Client: The target is a heavy-metal-associated domain-containing protein from Actinomycetes, and my starting design is a 92-residue minibinder.

Target: MSSATYTVSGMTCGHCVGSVKSEVGKIAGVTGVDVDLATDKVTVTANESVEEARVRDAVEEAGYELVSA

Starting design: SLDERIKALRAKLKEARARIEEVKKKVEAVKKAGGDVDEAQDVIMDGSNKANILQKKVNRLEKEPDEAMLEKLERVLQKIQNAIEETLALLQ

Folding the sequences together gives this model.
């Protein structure tokens, strides 16, 4: 079980939460996705290690950006 | 050709951004008339933010063509177009 938190730019309302959860949830091994709009954080829980590159691809697919810092 | 597809994407994005501005005006008009537009406004503003991000990515794609990235950006544009239509449906 692993957990990682990412900063995602462009999420401005509750509508984006569903999109991000859907795309990130498609990543193999992901068991939970938490989106915190107040802090722009997305926390990914998985039963195996998930590469940042895969999270970045999913966030971009939803129409937003993953921030490195 | 990849270059032609990228140019088509840019053109479609330009059209979508113009439609977003028209729809924003419709949302404001309904709000001023006393309508409840909270959800419609959320949807179109999300679409507007996605369009701004997409514009930056299209600009980069024109300089560094990549077919896989193009296909992703085409799907994002479709989501933006869907947001426009959803906003219009919410205003009815």
């Amino acid at each position: 079980m692993s957990s990682a938190t990412y900063t995602v730019s462009g999420m401005t309302c509750g509508h984006c939460v569903g999109s991000v959860k859907s795309e990130v949830g498609k990543i193999a091994g992901v068991t939970g996705v938490d989106v915190d709009l107040a802090t722009d954080k997305v926390t990914v829980t998985a039963n195996e290690s998930v590469e940042e590159a895969r999270v970045r691809d999913a966030v971009e697919e939803a129409g937003y950006e993953l921030v490195s810092a | 050709s990849l270059d032609e597809r990228i140019k088509a994407l840019r053109a479609k994005l330009k059209e979508a951004r113009a439609r977003i501005e028209e729809v924003k005006k419709k949302v404001e008009a309904v709000k001023k008339a006393g309508g409840d537009v909270d959800e419609a406004q959320d949807v179109i503003m999300d679409g507007s933010n996605k369009a701004n991000i997409l514009q930056k990515k299209v600009n980069r794609l024109e300089k560094e063509p990549d077919e896989a990235m193009l296909e992703k950006l085409e799907r994002v544009l479709q989501k933006i177009q869907n947001a426009i239509e959803e906003t219009l449906a919410l205003l009815q």

How does the design sit?

Consultant: Structures and outcomes here are computed rather than measured, with each edit's effect inferred from how the predicted interface scores.

The binder uses its second and third helices. Along helix 2, D42 and V43 rest against the target's C13 and H15, while D46 and N49 hydrogen-bond to its Y64 and T12. The binder's K50 and I53 cover the target loop from G63 to E65, and K56 and K57 form salt bridges with target E65 and E60.

Helix 3 faces an acidic target helix. The binder's K72 pairs with target D57 and E60, and R75 with target E61. Its K79 hydrogen-bonds to the backbone of that same E61, and its V76 lies against target G63.

Client: What does M45→Q + N49→S do in helix 2?

Consultant: It ranks better and becomes the best design so far. M45 has no steady partner, whereas Q45 rests on target T12. Position 49 trades its hydrogen bond to T12 for one to the backbone of target G10. A small polar residue and a longer neighbour may suit this loop, though neither edit can be credited alone.

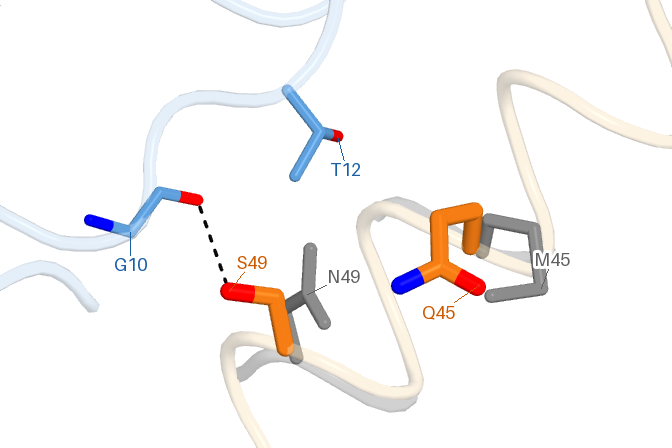
M45→Q + N49→S beside target G10 and T12, with old side chains gray, new ones orange and target residues blue. These views use one predicted model apiece and draw its polar contacts as dashes; only those that persist from model to model count as bonds in the text.

Client: Building on that, how about I53→V + K72→E?

Consultant: That variant ranks far worse, and the binder cannot be placed reliably. I53 normally lies against target Y64 and E65, and valine has less reach. Glutamate at 72 puts a negative charge where lysine pairs with target D57 and E60. Repulsion is plausible, but either edit could contribute.

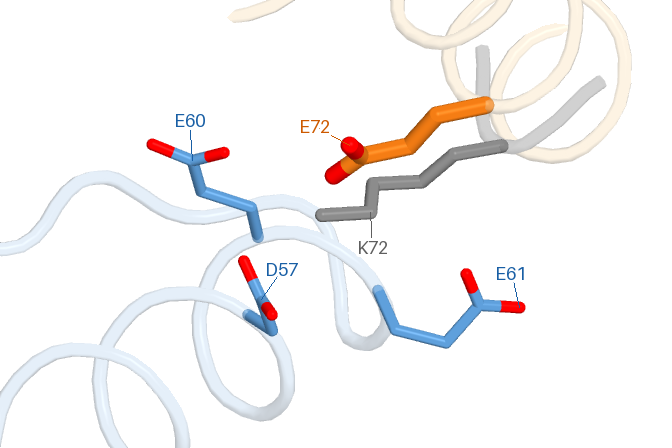
K72→E with target D57, E60 and E61.

Client: And I53→E + K56→R?

Consultant: The predicted effect is strongly negative, with no dependable bound arrangement. Arginine could in principle keep K56's salt bridge to target E65. I suspect E53 more, since it replaces a hydrophobic contact on target Y64 and E65 with an acid beside another acid, but the pair doesn't isolate it.

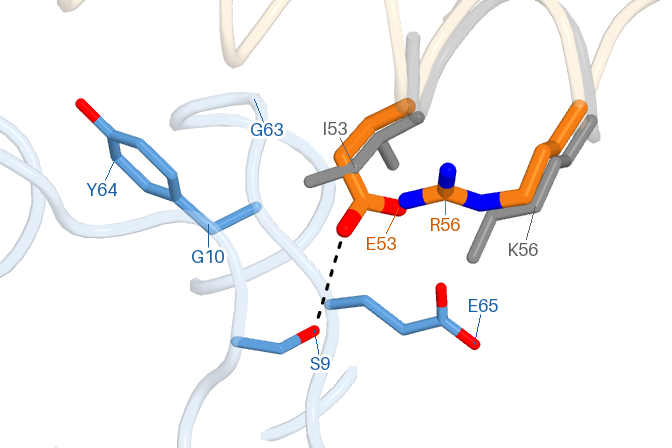
I53→E + K56→R near target S9, G10 and G63 to E65.

Client: What about K50→I + R75→K, one edit in each contacting helix?

Consultant: It is far inferior by the score, and how it would dock is unclear. In the best design so far, K50 lies over target G63 and Y64 and hydrogen-bonds to the backbone of A62, a bond isoleucine's side chain cannot make. Lysine at 75 keeps the charge that pairs with target E61, but changes its reach and shape. Either could matter.

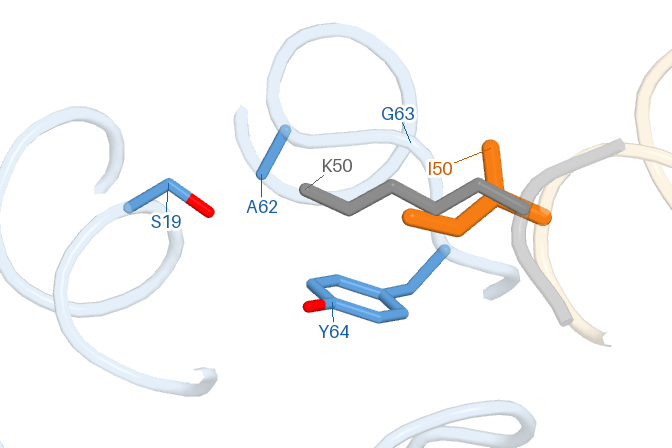
K50→I laid onto the earlier design's pose, near target S19, A62, G63 and Y64.

Client: How does D42→E + R75→N fare?

Consultant: It is predicted to weaken binding greatly. Position 42 still touches target C13, while the salt bridge from 75 to target E61 becomes a neutral hydrogen bond. The binder's I53 also loses target E65. Giving up a charge pair is a likely cost, although the longer acid at 42 may share the blame.

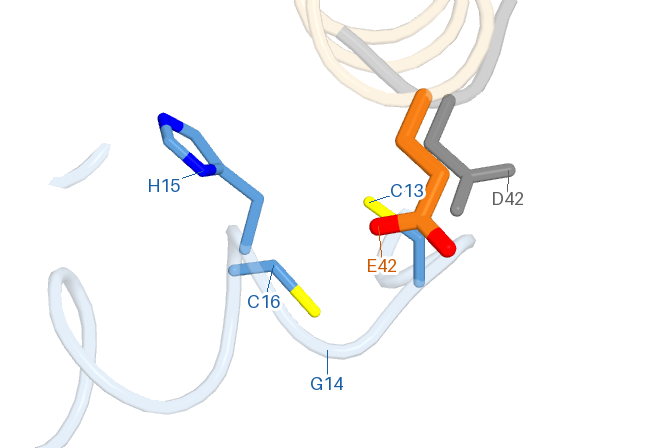
D42→E beside target C13, G14, H15 and C16.

Client: What happens with K72→N by itself?

Consultant: It ranks far worse. From helix 3, lysine bridges target D57 and E60 and lies along E60 and E61. Asparagine manages only a hydrogen bond to E61. This acidic patch appears to need a long, positive side chain, which also fits the variant containing K72→E.

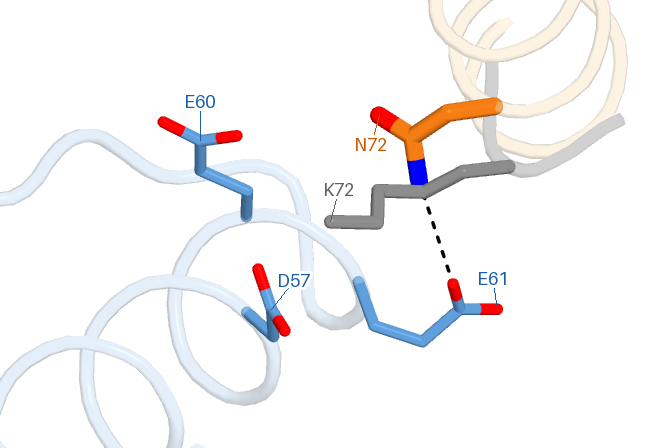
K72→N with target D57, E60 and E61.

Client: And K57→M, over on helix 2?

Consultant: That is predicted to be harmless, ranking about the same, so the best design so far keeps K57. The salt bridge to target E60 gives way to methionine resting against that residue. Packing can apparently stand in for charge here.

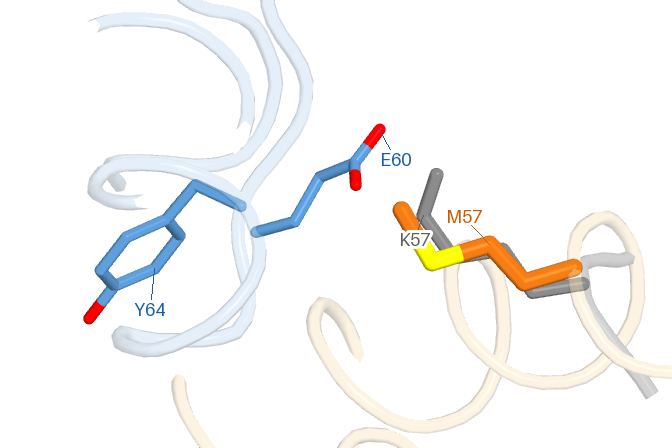
K57→M near target E60 and Y64.

Client: What does D42→N do?

Consultant: Its predicted effect is negative. Both side chains touch target C13 and are similar in size, so the contacts don't explain the drop. The aspartate's charge may matter near this cysteine-bearing loop.

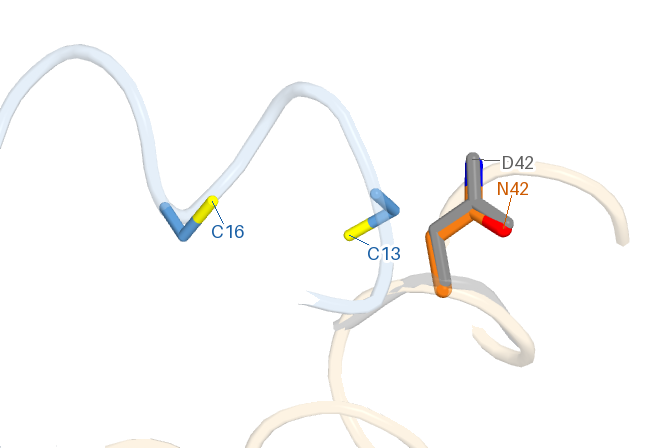
D42→N beside target C13 and C16.

Client: How about K50→L?

Consultant: It is predicted to be very harmful, and no trustworthy placement emerges. Leucine offers hydrocarbon for target G63 and Y64, but it is branched and lacks the amino group that reaches the backbone of target A62. The site seems to need more than a greasy surface.

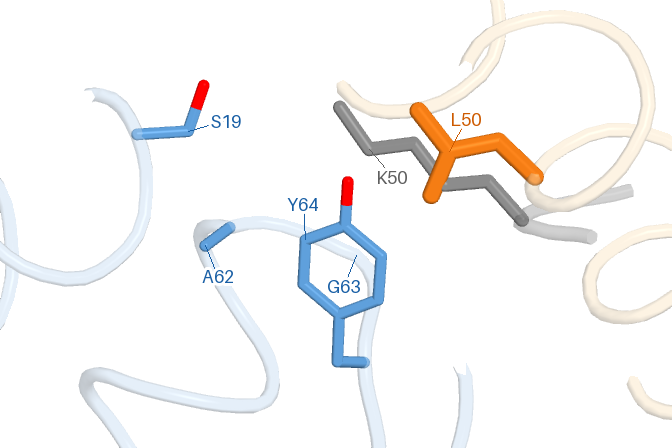
K50→L with target S19, A62, G63 and Y64.

Client: What comes of Q45→E + D46→S?

Consultant: This variant is far inferior by the score. E45 only grazes target T12, where glutamine sits against it. S46 keeps a hydrogen bond to target Y64 but touches target H15 in place of C16, and the binder's I53 loses target E65. Keeping the tyrosine bond is evidently not enough, though the edits' shares cannot be separated.

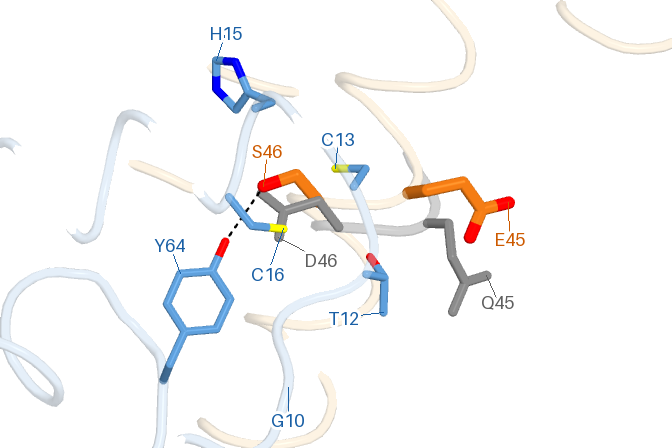
Q45→E + D46→S near target T12, H15, C16 and Y64.

Client: And D3→N, in helix 1?

Consultant: It ranks better and joins Q45 and S49 in the best design so far. Neither residue at position 3 makes a lasting contact with the target. Elsewhere, the binder's D42 gains a contact with target H15. Any benefit is presumably indirect, and the contacts don't reveal how it arises.

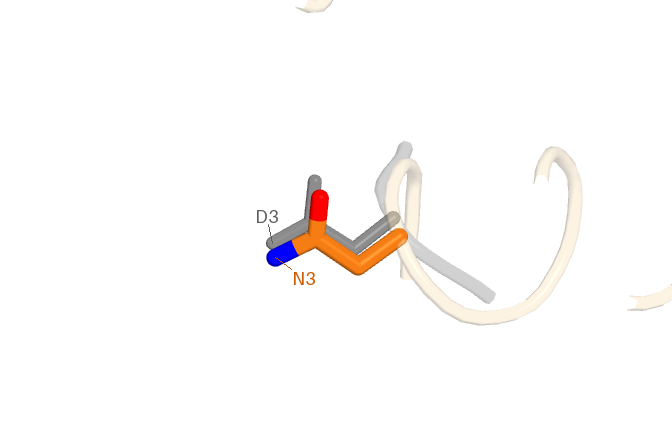
D3→N, with no target residue close enough to draw.

Client: From there, what does S49→R do?

Consultant: It is predicted to weaken binding sharply. Arginine hydrogen-bonds to target T12 and leans on it, but serine's bond to the backbone of target G10 disappears. The binder's D42, Q45 and D46 also lose their respective contacts with target H15, T12 and C16. The bulky side chain probably crowds the loop and displaces its own neighbours.

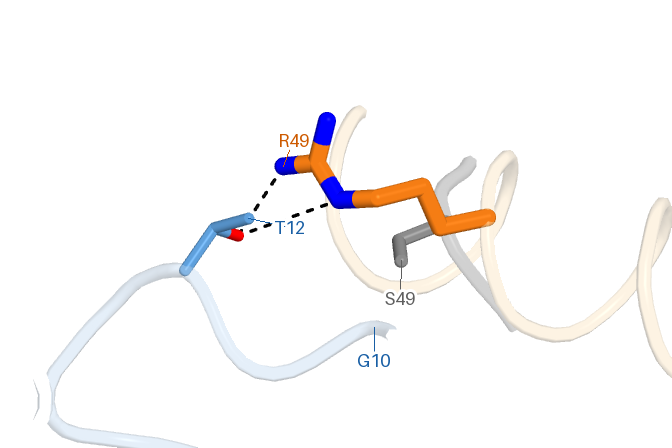
S49→R beside target G10 and T12.

Client: What about D46→A?

Consultant: The predicted effect is strongly negative. Aspartate sits against target C16 and hydrogen-bonds to Y64, while alanine merely brushes those residues and target C13 and H15. Other contacts shift too: the binder's V43 meets target H15, I53 loses target E65, and K57 swaps its salt bridge with target E60 for a bond to the Y64 backbone. That suggests D46 helps seat the whole helix.

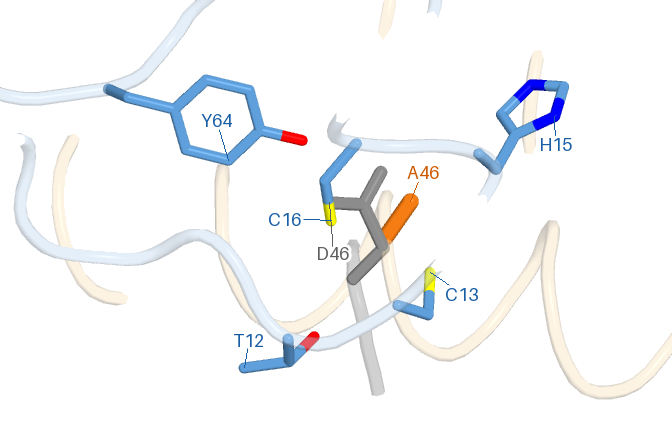
D46→A among target T12, C13, H15, C16 and Y64.

Client: How does D46→S + K79→R compare?

Consultant: It ranks far worse. S46 still bonds to target Y64 but no longer touches C16. R79 keeps the bond to the backbone of target E61, adding a salt bridge to target E23 and contact with A62. Meanwhile the binder's V43 replaces D42 against target H15, and Q45 loses target T12. Every variant lacking D46 falls steeply, so I suspect the serine, and R79's own effect remains unknown.

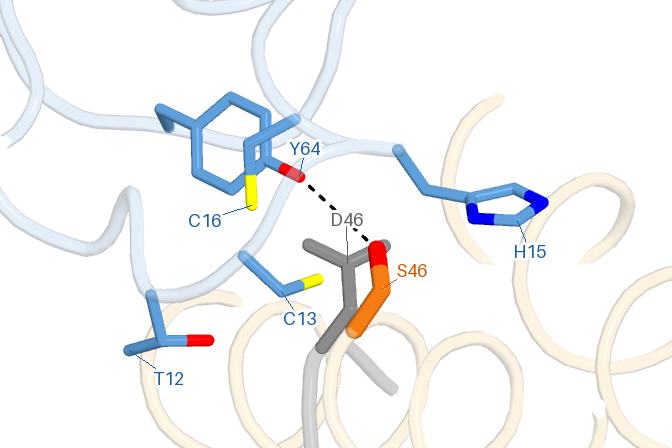
D46→S among target T12, C13, H15, C16 and Y64.

Client: What if K50→I is made alone?

Consultant: It is far inferior by the score. Isoleucine still covers target G63 and Y64, but the bond to the backbone of target A62 is gone, and the binder's D42 loses target H15. New contacts from V76 to target E61 and from K79 to target E23 don't compensate. So this edit could account for the earlier drop without any help from R75→K.

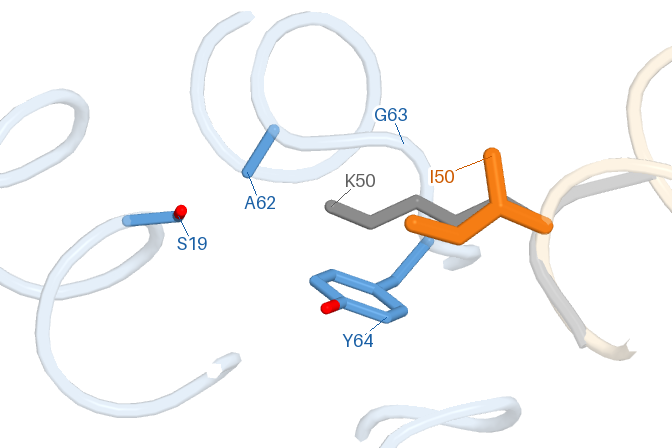
K50→I with target S19, A62, G63 and Y64.

Client: And V76→K, in helix 3?

Consultant: That is predicted to be very harmful, leaving the binder without a convincing position on the target. Valine fits against target G63, where the absence of a side chain allows a close approach. A long, charged lysine probably cannot be accommodated there, even with target acids nearby.

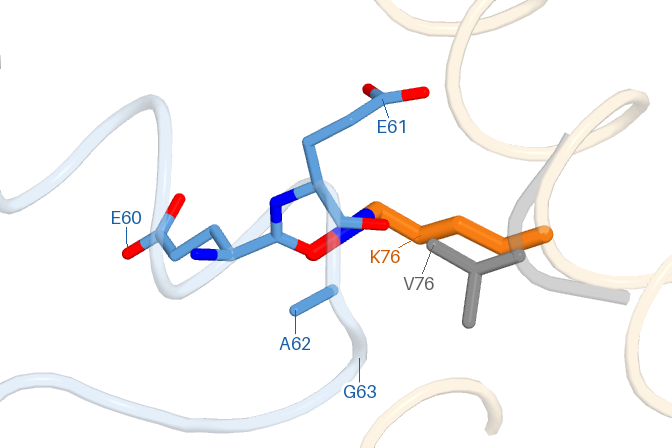
V76→K near target E60, E61, A62 and G63.

Client: What does K57→F do?

Consultant: It is predicted to strengthen binding and is carried into the best design so far. Lysine's salt bridge to target E60 is replaced by a ring lying against both E60 and E65. The binder's K56 now also rests on target E65, while I53 loses that contact. The ring may cover the glutamates' hydrocarbon stems, spanning both where methionine reaches only E60.

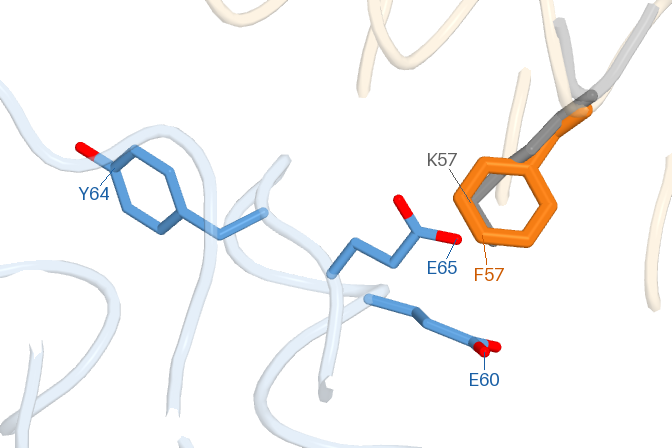
K57→F with target E60, Y64 and E65.

Client: On that design, how about A8→E + E39→K?

Consultant: The predicted effect is neutral, and neither edit is kept. Position 8, in helix 1, has no steady target contact either way. In helix 2, E39 only skims target H15, and K39 finds no lasting partner. Both positions seem too peripheral for these charge changes to matter much.

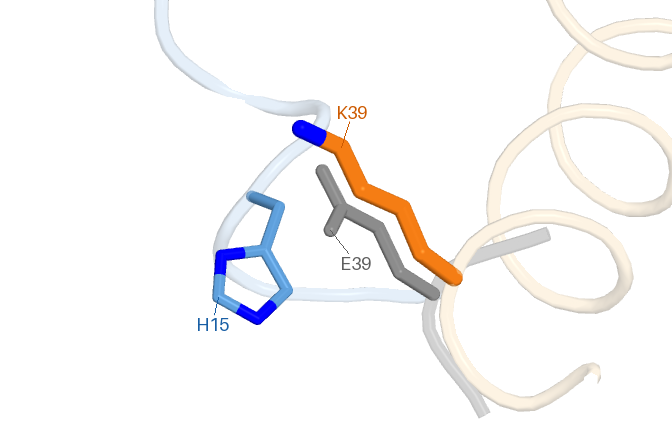
E39→K near target H15.

Client: And K50→M?

Consultant: It ranks far worse, with no reliable docking. Methionine is unbranched like lysine, so branching alone cannot explain the results at this position. In the best design so far, K50 covers target G63 and Y64 without a steady bond to A62, so that bond is not the whole story either. All the replacements lack the charged amino tip, which is my best guess at what matters.

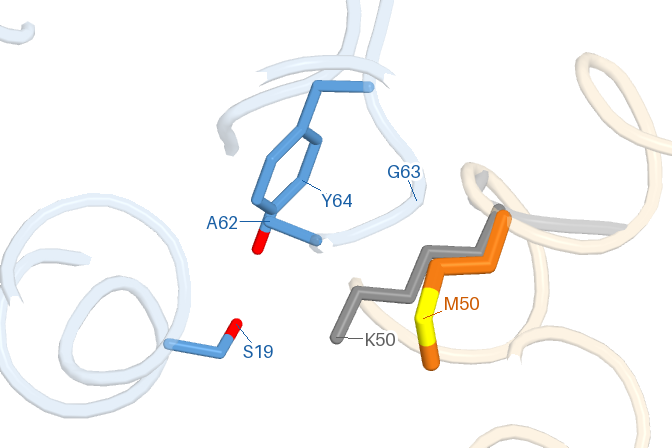
K50→M laid onto the earlier design's pose, near target S19, A62, G63 and Y64.

Client: Which design comes out best overall?

Consultant: The one carrying D3→N + M45→Q + N49→S + K57→F. It ranks far better than the start, and its interface is predicted with confidence.

Final design: SLNERIKALRAKLKEARARIEEVKKKVEAVKKAGGDVDEAQDVIQDGSSKANILQKFVNRLEKEPDEAMLEKLERVLQKIQNAIEETLALLQ

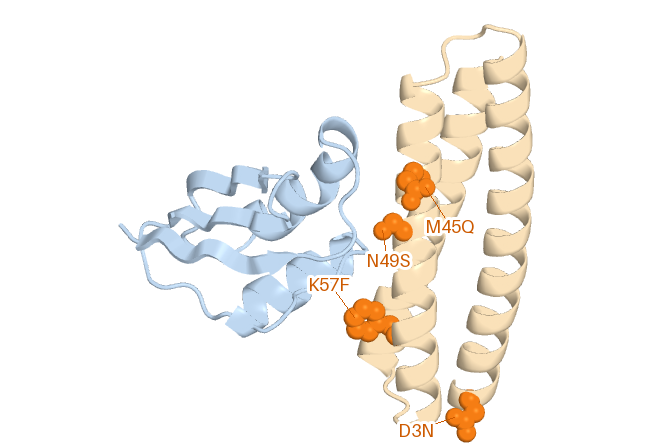
The whole final complex, with the target pale blue, the binder pale orange and side chains that differ from the start as orange spheres.

Client: So what does this target want from a binder?

Consultant: The predictions favor two helices with different jobs. Helix 2 meets the target's G10 to C16 stretch with polar residues: aspartate at 42, glutamine at 45, a small serine at 49, and an aspartate at 46 that reaches both target C16 and Y64. Lysine at 50 and isoleucine at 53 then cover the target loop around Y64. Beyond them, phenylalanine at 57 lies over target E60 and E65, while the binder's K56 and R60 form salt bridges with that E65.

On helix 3, they favor long, positive side chains facing the target's acids, most clearly lysine at 72 for D57 and E60. The binder's R75 and K79 engage target E61, and a compact valine at 76 sits on target G63.

They disfavor hydrophobic replacements at 50, shrinking 46, asparagine at 42, arginine at 49, lysine at 76 and loss of the positive charge at 72. Edits at 53 and 75 look risky too, though they appear only in pairs. Charge is best judged site by site: the binder's lysines at 57 and 72 both start out paired with target E60, yet the predictions prefer an aromatic ring at 57 and keep the lysine at 72.